# Shaping an antibody Fv against a RelE/StbE toxin

The binder covers a mostly helical surface of the mRNA interferase RelE/StbE from Bacteroidota, together with the strand at the target's N-terminus. This surface mixes hydrophobic side chains with basic and acidic ones.

Target sequence: MEIRINKTFLKELAKIPRGQRKKVETFLFDHLQEYNHLFDIPGLKKLQGYKNYYRLRFGNYRAGIRYENNTIYFERLLHRKDMYKFYP

Starting Fv: VH: QVQLLESGGKLVKPGGSLRLSCAASGFTFGKYHMIWIRQAPGKGLEWISYITQDGGDRIYADSLMGRFTISRDNAKNSLYLQMNSLRTEDTAVYYCARMTKIKTPDREGPLFLLHWGQGTLVTVSS VL: DIVMTQSPLSLPVTPGEPASISCRSSQSLHEDDIDITVEWYLQKPGQSPQLLIYLIDILFSGVPDRFSGSGSGTDFTLKISRVEAEDAGVYYCMQSFQDPFTFGGGTKVEIK

Structure prediction before any mutation:
Amino acid sequence: MEIRINKTFLKELAKIPRGQRKKVETFLFDHLQEYNHLFDIPGLKKLQGYKNYYRLRFGNYRAGIRYENNTIYFERLLHRKDMYKFYP
Amino acid sequence: QVQLLESGGKLVKPGGSLRLSCAASGFTFGKYHMIWIRQAPGKGLEWISYITQDGGDRIYADSLMGRFTISRDNAKNSLYLQMNSLRTEDTAVYYCARMTKIKTPDREGPLFLLHWGQGTLVTVSS
Amino acid sequence: DIVMTQSPLSLPVTPGEPASISCRSSQSLHEDDIDITVEWYLQKPGQSPQLLIYLIDILFSGVPDRFSGSGSGTDFTLKISRVEAEDAGVYYCMQSFQDPFTFGGGTKVEIK
């Protein structure tokens, strides 16, 4: 499984509170590469009404994810109140 | 917790050979590219060599002139550097580091080194 | 190979004052609209290097917000808005844009 992270996601990550930022970074840089398949990722949920779109929860924040061609794309990192408005 | 521990650094004479090891723990070693970096006393960091996660590709700095060989044993969670025809300018602290595989959609992405060992000192002197 | 040239080589700074470190590549780190991969590391006395900044301007999570990065093309800069005693050490830029990856020569920041 290939992992790609949009620069937009990384810029959003830099703006969230330090404690949550560390949790997301630890997941991305230390844990994510340990999974072999998309559905092995704990807490991954499919977005209703979309074919290839998923999200992960990090406290009050949500990672917006697209999956296609055996590649996981981290596209957005939004507060839960904004997730339904702006992602996909 | 990710841990990297270099070993094998010692005093050797010019023309000698030495094998360095890096023991890895706290992660699935075979899923990560690994790199050797050295630092001569009072000098800067110098990239030496990296090896892909499966050992399929190995890349070396031109300055080594084929004297060093990087290898790995994923069953033993170990990275190695075989150093031959050692010279006084090879005197340095040698670090192993784990390469982070972060990519952007348009690029193989930034390489950054979050996890380094403590280093092992190699001294080449007559 | 891409050569990364840092200046100054040594930077004595009084605590509370700003610091600026330059890194210049021997060729433009530019290829269409592709992200440029330049990182900054700090090596404190007696320690292994630690990541400060990646992708030119993105702070790693443990790094204080007094640090910032910028640059494009051949010219890249790390700035510290107000230097503290714990910032002492040697700063390295690194390009990971093109194989082989290369470090700058280092800038030693000394607290006066």

All structures and outcomes here are computed predictions rather than measurements, and real binding may differ. Residues are numbered sequentially along each chain, not by an antibody scheme. Binder residues are marked heavy or light, and their contact partners belong to the target.

## The heavy-chain loops and the light-chain flank

Q: In the first trial, does heavy Ile102Phe leave predicted affinity intact?

A: Predicted affinity actually rises, and this becomes the current lead. In CDR-H3, isoleucine rests against target Ile5 and Phe29. Phenylalanine keeps both and reaches Leu28, probably filling this hydrophobic patch more fully.

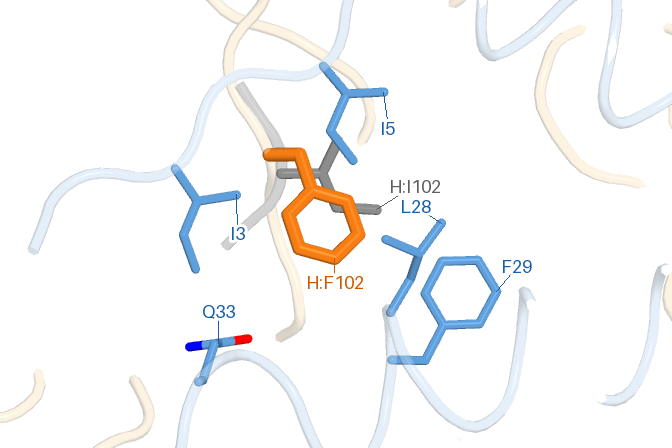
Heavy Ile102Phe near target Ile5, Leu28 and Phe29, with the old side chain gray, the new one orange and target residues blue. Dashes in these pictures mark polar contacts in a single prediction; the text goes by what most predictions agree on, which may be fewer bonds.

Q: Is the light Asp99Leu version expected to bind better than the current lead?

A: No, it is predicted to bind more poorly and is dropped. Neither side chain at this CDR-L3 position holds a steady target contact. Light Tyr54 and Ile58 lose some packing, but no direct contact explains the result.

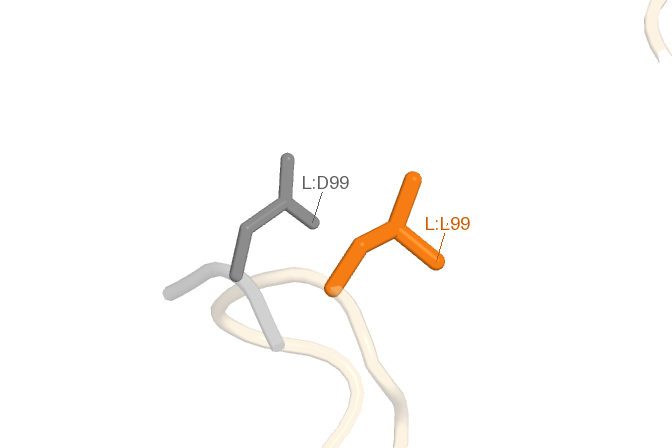
Light Asp99Leu, with no target residue close enough to be drawn.

Q: How does heavy Tyr32Val + light Asp33Asn compare with the current lead?

A: It probably underperforms and is set aside. In CDR-H1, tyrosine lies against target Gln33 and Glu34 and hydrogen-bonds to Glu34 and the Asp30 backbone. Valine only brushes Gln33, the likelier cost, since light position 33 merely grazes Lys7 either way.

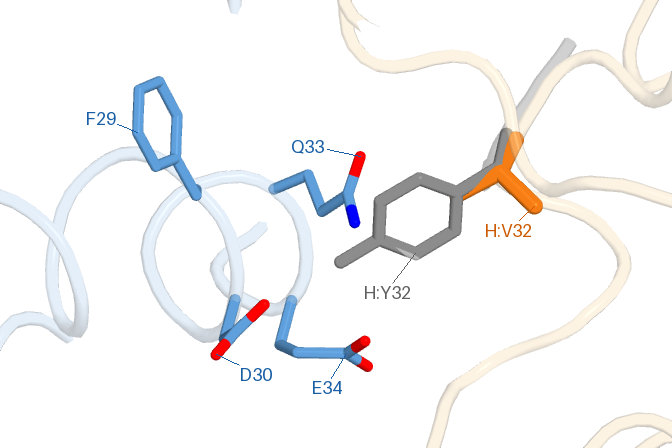
Heavy Tyr32Val near target Asp30, Gln33 and Glu34.

Q: How does heavy Tyr32Trp + heavy Thr100Tyr alter the interaction?

A: The modelled interaction is enhanced, and both mutations are kept. Tryptophan covers target Asp30 and Gln33 and retains a hydrogen bond to Glu34. In CDR-H3, Tyr100 keeps threonine's contact with Phe29 and adds a hydrogen bond to the Leu28 backbone. Rings bearing a polar group seem to suit this mixed surface, though the credit cannot be divided.

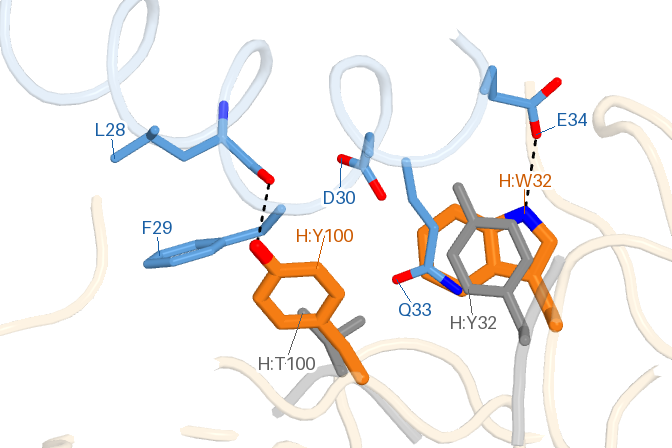
Heavy Tyr32Trp + heavy Thr100Tyr near target Leu28, Phe29, Asp30, Gln33 and Glu34.

## CDR-H3 and the target's N-terminal strand

Q: Does predicted affinity survive heavy Pro105Glu?

A: It increases, giving a new lead. Proline touches target Asn6 and makes a backbone hydrogen bond to Arg4. Glutamate gives up that bond, stays against Asn6 and bonds to the Lys7 backbone. An acid may be well placed here, near the start of a helix and among basic residues.

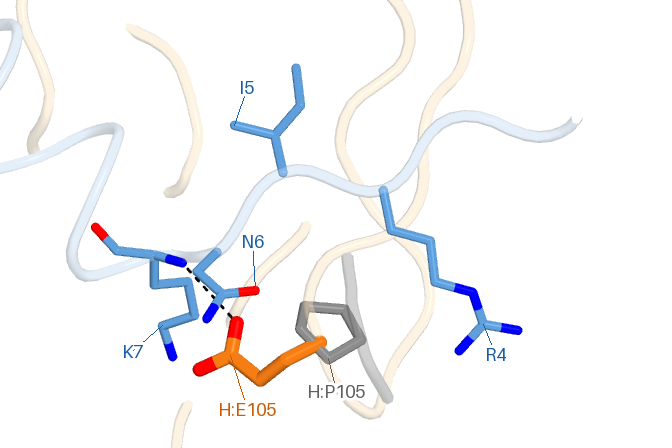
Heavy Pro105Glu near target Arg4, Asn6 and Lys7.

Q: Would heavy Phe27Leu + heavy Lys103Asp make a better binder?

A: No, predicted binding is far poorer, and the lead stands. Aspartate removes the like-charge pairing with target Arg4 and keeps the backbone bond to Ile5, but may be repelled by nearby Glu2. Leu27 settles against Asp30 and Glu34, whereas phenylalanine only grazes Glu34, yet heavy Thr28, Lys31 and Trp32 lose packing. CDR-H1 may have shifted; either mutation could be responsible.

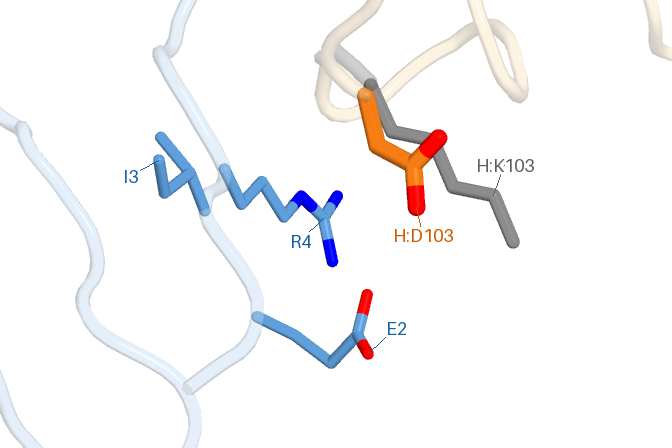
Heavy Lys103Asp near target Glu2, Ile3 and Arg4.

Q: How does heavy Phe102Met + heavy Lys103Trp measure up?

A: It likely falls short of the current lead and is discarded. Methionine touches the same target residues as phenylalanine, now Ile5, Leu10 and Phe29, and tryptophan preserves the Arg4 packing and Ile5 backbone bond. However, heavy Tyr100 loses its hold on Leu28 and Gln33, suggesting a less snug loop.

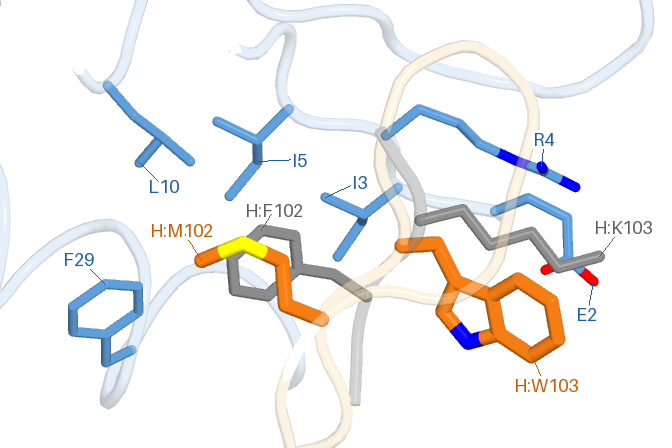
Heavy Phe102Met + heavy Lys103Trp near target Arg4, Ile5, Leu10 and Phe29.

Q: What does heavy Phe27Arg + heavy Glu105Asn do to the interaction?

A: The predicted interaction is greatly diminished, so neither is kept. Arg27 gains a salt bridge to target Glu34, but heavy Thr28 loses its hydrogen bonds there. Asn105 trades the Lys7 backbone bond for one to Arg4. Both replacements of Phe27 accompany large losses, hinting that its ring supports CDR-H1, although neither is tested alone.

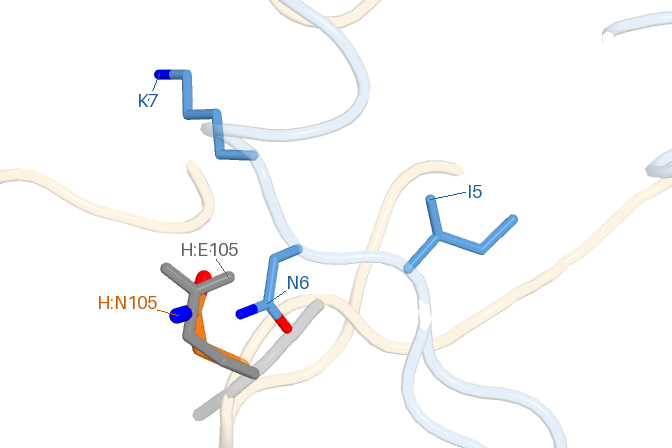
Heavy Glu105Asn near target Ile5, Asn6 and Lys7.

Q: Does heavy Tyr100Arg + light Leu59Gly preserve predicted affinity?

A: No, it drops steeply in the prediction, and the pair is rejected. Arginine only skims target Ile3 and Gln33, giving up tyrosine's Phe29 packing and Leu28 bond. Glycine in CDR-L2 loses the backbone bond to Arg21 and may loosen that loop.

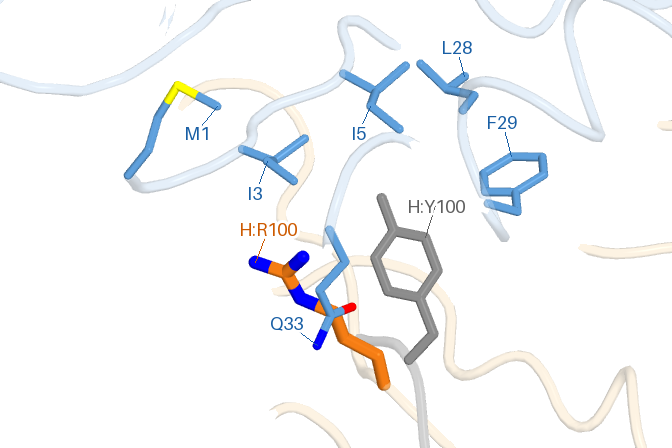
Heavy Tyr100Arg near target Ile3, Leu28, Phe29 and Gln33.

Q: Is heavy Lys103Thr + light Ile58Trp a better binder than the current lead?

A: No, it is predicted to be poorer and goes no further. Threonine keeps the Ile5 backbone bond and adds bonds to target Ile3 and Arg4. Tryptophan presses against Leu10 and Lys11, which isoleucine hardly reaches. These apparent gains leave the loss unexplained.

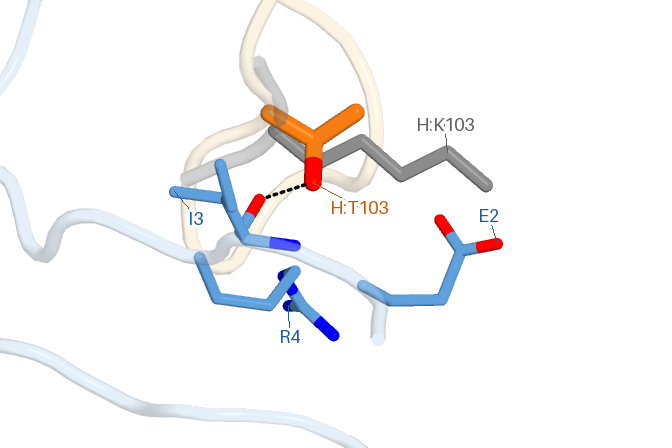
Heavy Lys103Thr near target Glu2, Ile3 and Arg4.

## The rim of the interface

Q: How does heavy Thr28Leu + light Asp57Phe fare against the current lead?

A: It probably outperforms it, and both mutations carry forward. Leucine loses threonine's side-chain hydrogen bond to target Glu34 but retains the backbone bond and packing. In CDR-L2, phenylalanine reaches Ala14, where aspartate has no stable contact. Covering this small hydrophobic residue plausibly helps, though its effect is not isolated.

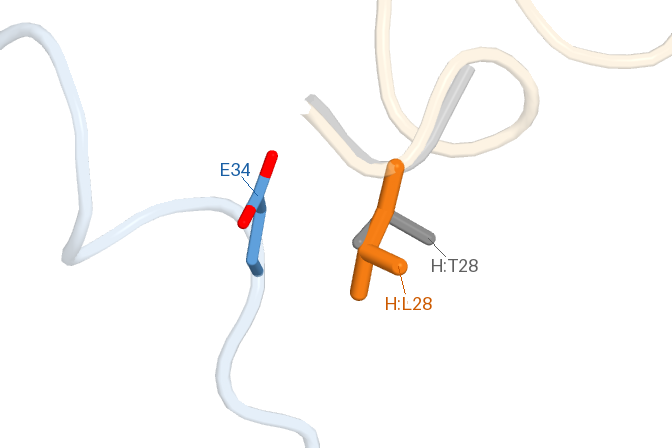
Heavy Thr28Leu beside target Glu34.

Q: How does light Ile58Val change the interaction?

A: The modelled interaction is about the same, so isoleucine stays. Isoleucine contacts target Leu10 and Ala14, while valine contacts Ala14 and Arg21. Either branched hydrophobic side chain appears adequate.

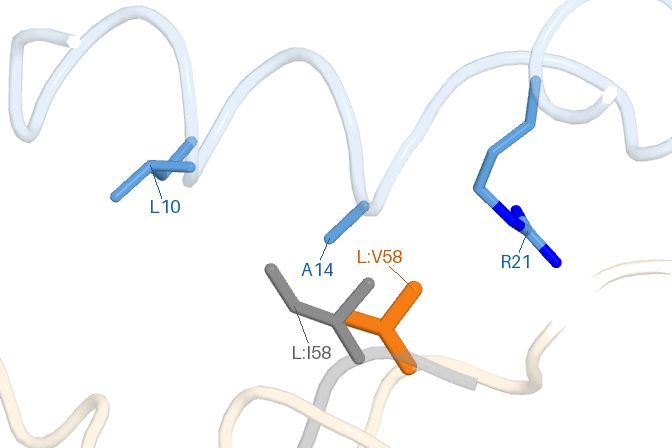
Light Ile58Val near target Leu10, Ala14 and Arg21.

Q: Does heavy Asp106Glu + heavy Leu114Ala leave predicted affinity intact?

A: No, predicted affinity falls, and the lead is unchanged. Glutamate keeps the charge but loses aspartate's salt bridge to target Lys7, only brushing Arg4. Alanine loses leucine's contact with Phe29. Side-chain length may matter at both CDR-H3 sites.

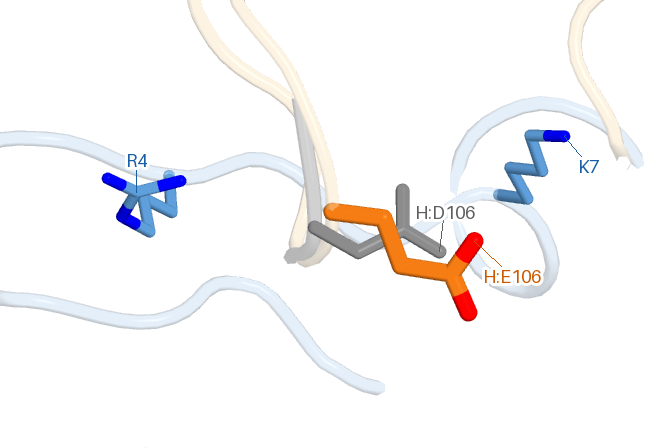
Heavy Asp106Glu near target Arg4 and Lys7.

## Target Phe29 and the neighbouring helical surface

Q: Should heavy Phe112Arg + heavy His115Arg bind better than the current lead?

A: No, poorer binding is predicted, and the pair is dropped. Arg115 turns a hydrogen bond with target Asp30 into a salt bridge. But Arg112 abandons Phe29, as does heavy Leu114. The added charge pair apparently cannot offset the lost hydrophobic packing.

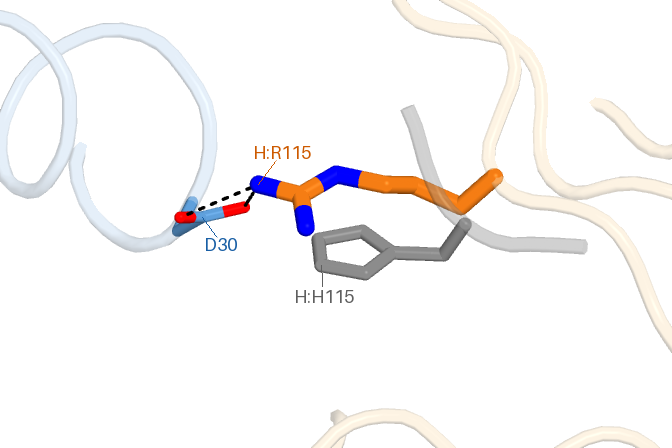
Heavy His115Arg beside target Asp30.

Q: How does heavy Tyr100Thr + heavy Phe112Ala compare?

A: It probably trails the current lead and is not retained. Both smaller residues still touch target Phe29, presumably covering less of it. The return to threonine also forfeits the packing and backbone hydrogen bond at Leu28.

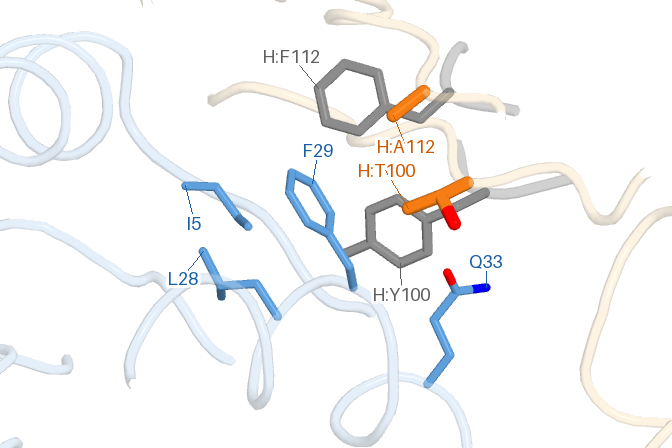
Heavy Tyr100Thr + heavy Phe112Ala near target Ile5, Leu28, Phe29 and Gln33.

Q: What effect does light Tyr54Arg have on the interaction?

A: The predicted interaction is sharply weakened, so tyrosine remains. This framework residue lies against target Glu25 and Phe29 and hydrogen-bonds to Glu25. Arginine makes no lasting contact despite the nearby acid, and light Ile58 and Leu59 lose contacts too. Ring shape seems to matter more here than complementary charge.

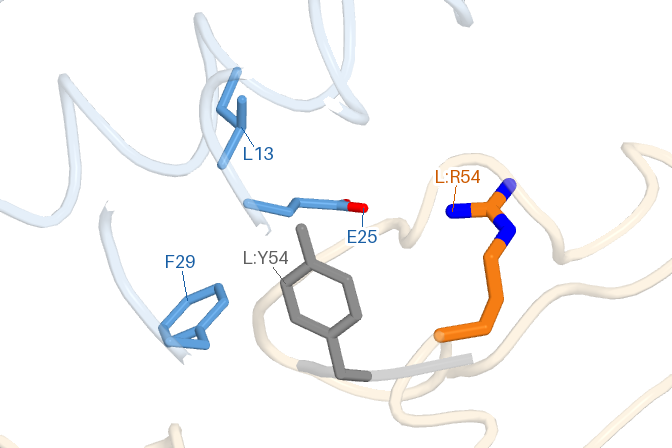
Light Tyr54Arg near target Leu13, Glu25 and Phe29.

Q: Does predicted affinity hold with heavy Phe112Leu + light Asp35Phe?

A: It improves in the prediction, and this becomes the current lead. Leucine maintains contact with target Phe29. In CDR-L1, phenylalanine exchanges a Lys7 salt bridge for packing along Lys7, Leu10 and Lys11, while light Asp33 picks up a bridge to Lys7. The ring probably exploits the lysines' hydrocarbon stems, though either mutation may contribute.

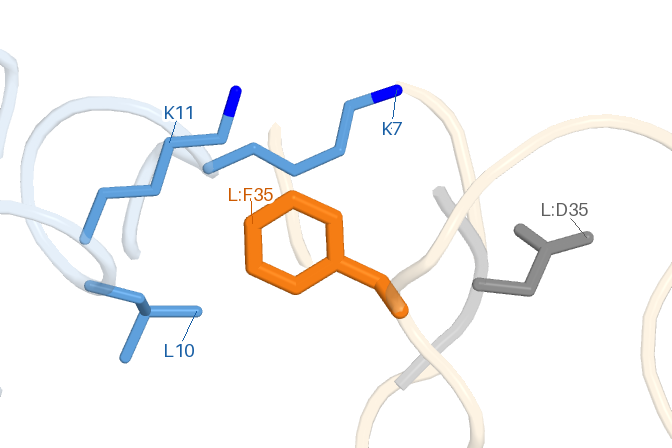
Light Asp35Phe near target Lys7, Leu10 and Lys11.

## What the target wants

That last lead is the best design overall, predicted to bind far better than the start, with a confidently modelled interface. It carries heavy Thr28Leu + Tyr32Trp + Thr100Tyr + Ile102Phe + Pro105Glu + Phe112Leu and light Asp35Phe + Asp57Phe.

Final Fv: VH: QVQLLESGGKLVKPGGSLRLSCAASGFLFGKWHMIWIRQAPGKGLEWISYITQDGGDRIYADSLMGRFTISRDNAKNSLYLQMNSLRTEDTAVYYCARMYKFKTEDREGPLLLLHWGQGTLVTVSS VL: DIVMTQSPLSLPVTPGEPASISCRSSQSLHEDDIFITVEWYLQKPGQSPQLLIYLIFILFSGVPDRFSGSGSGTDFTLKISRVEAEDAGVYYCMQSFQDPFTFGGGTKVEIK

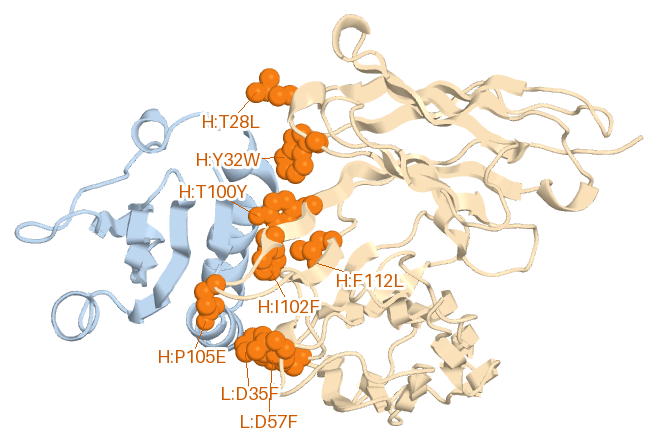
The final complex, with the target pale blue, the binder pale orange and side chains that differ from the start as orange spheres.

The predictions favor surrounding target Phe29 with aromatic rings at heavy 100 and 102 and light 54, backed by leucines at heavy 112 and 114. They also favor hydrophobic cover for Leu10 and Ala14, from phenylalanines at light 35 and 57 and isoleucine or valine at light 58.

Around this core, the preferred design places a large ring that can hydrogen-bond to Glu34 at heavy 32, and meets Asp30 with heavy Arg98 and His115. Heavy Lys103 pairs with the Ile5 backbone and forms a salt bridge to Glu2, while acids at heavy 105 and 106 and light 33 engage Lys7.

The predictions argue against shrinking the side chains around Phe29 or replacing its aromatic partners with arginine. More tentatively, since they change only alongside other mutations, heavy Phe27 and Lys103 are best left alone. An extra salt bridge or hydrogen bond does not by itself signal better predicted binding.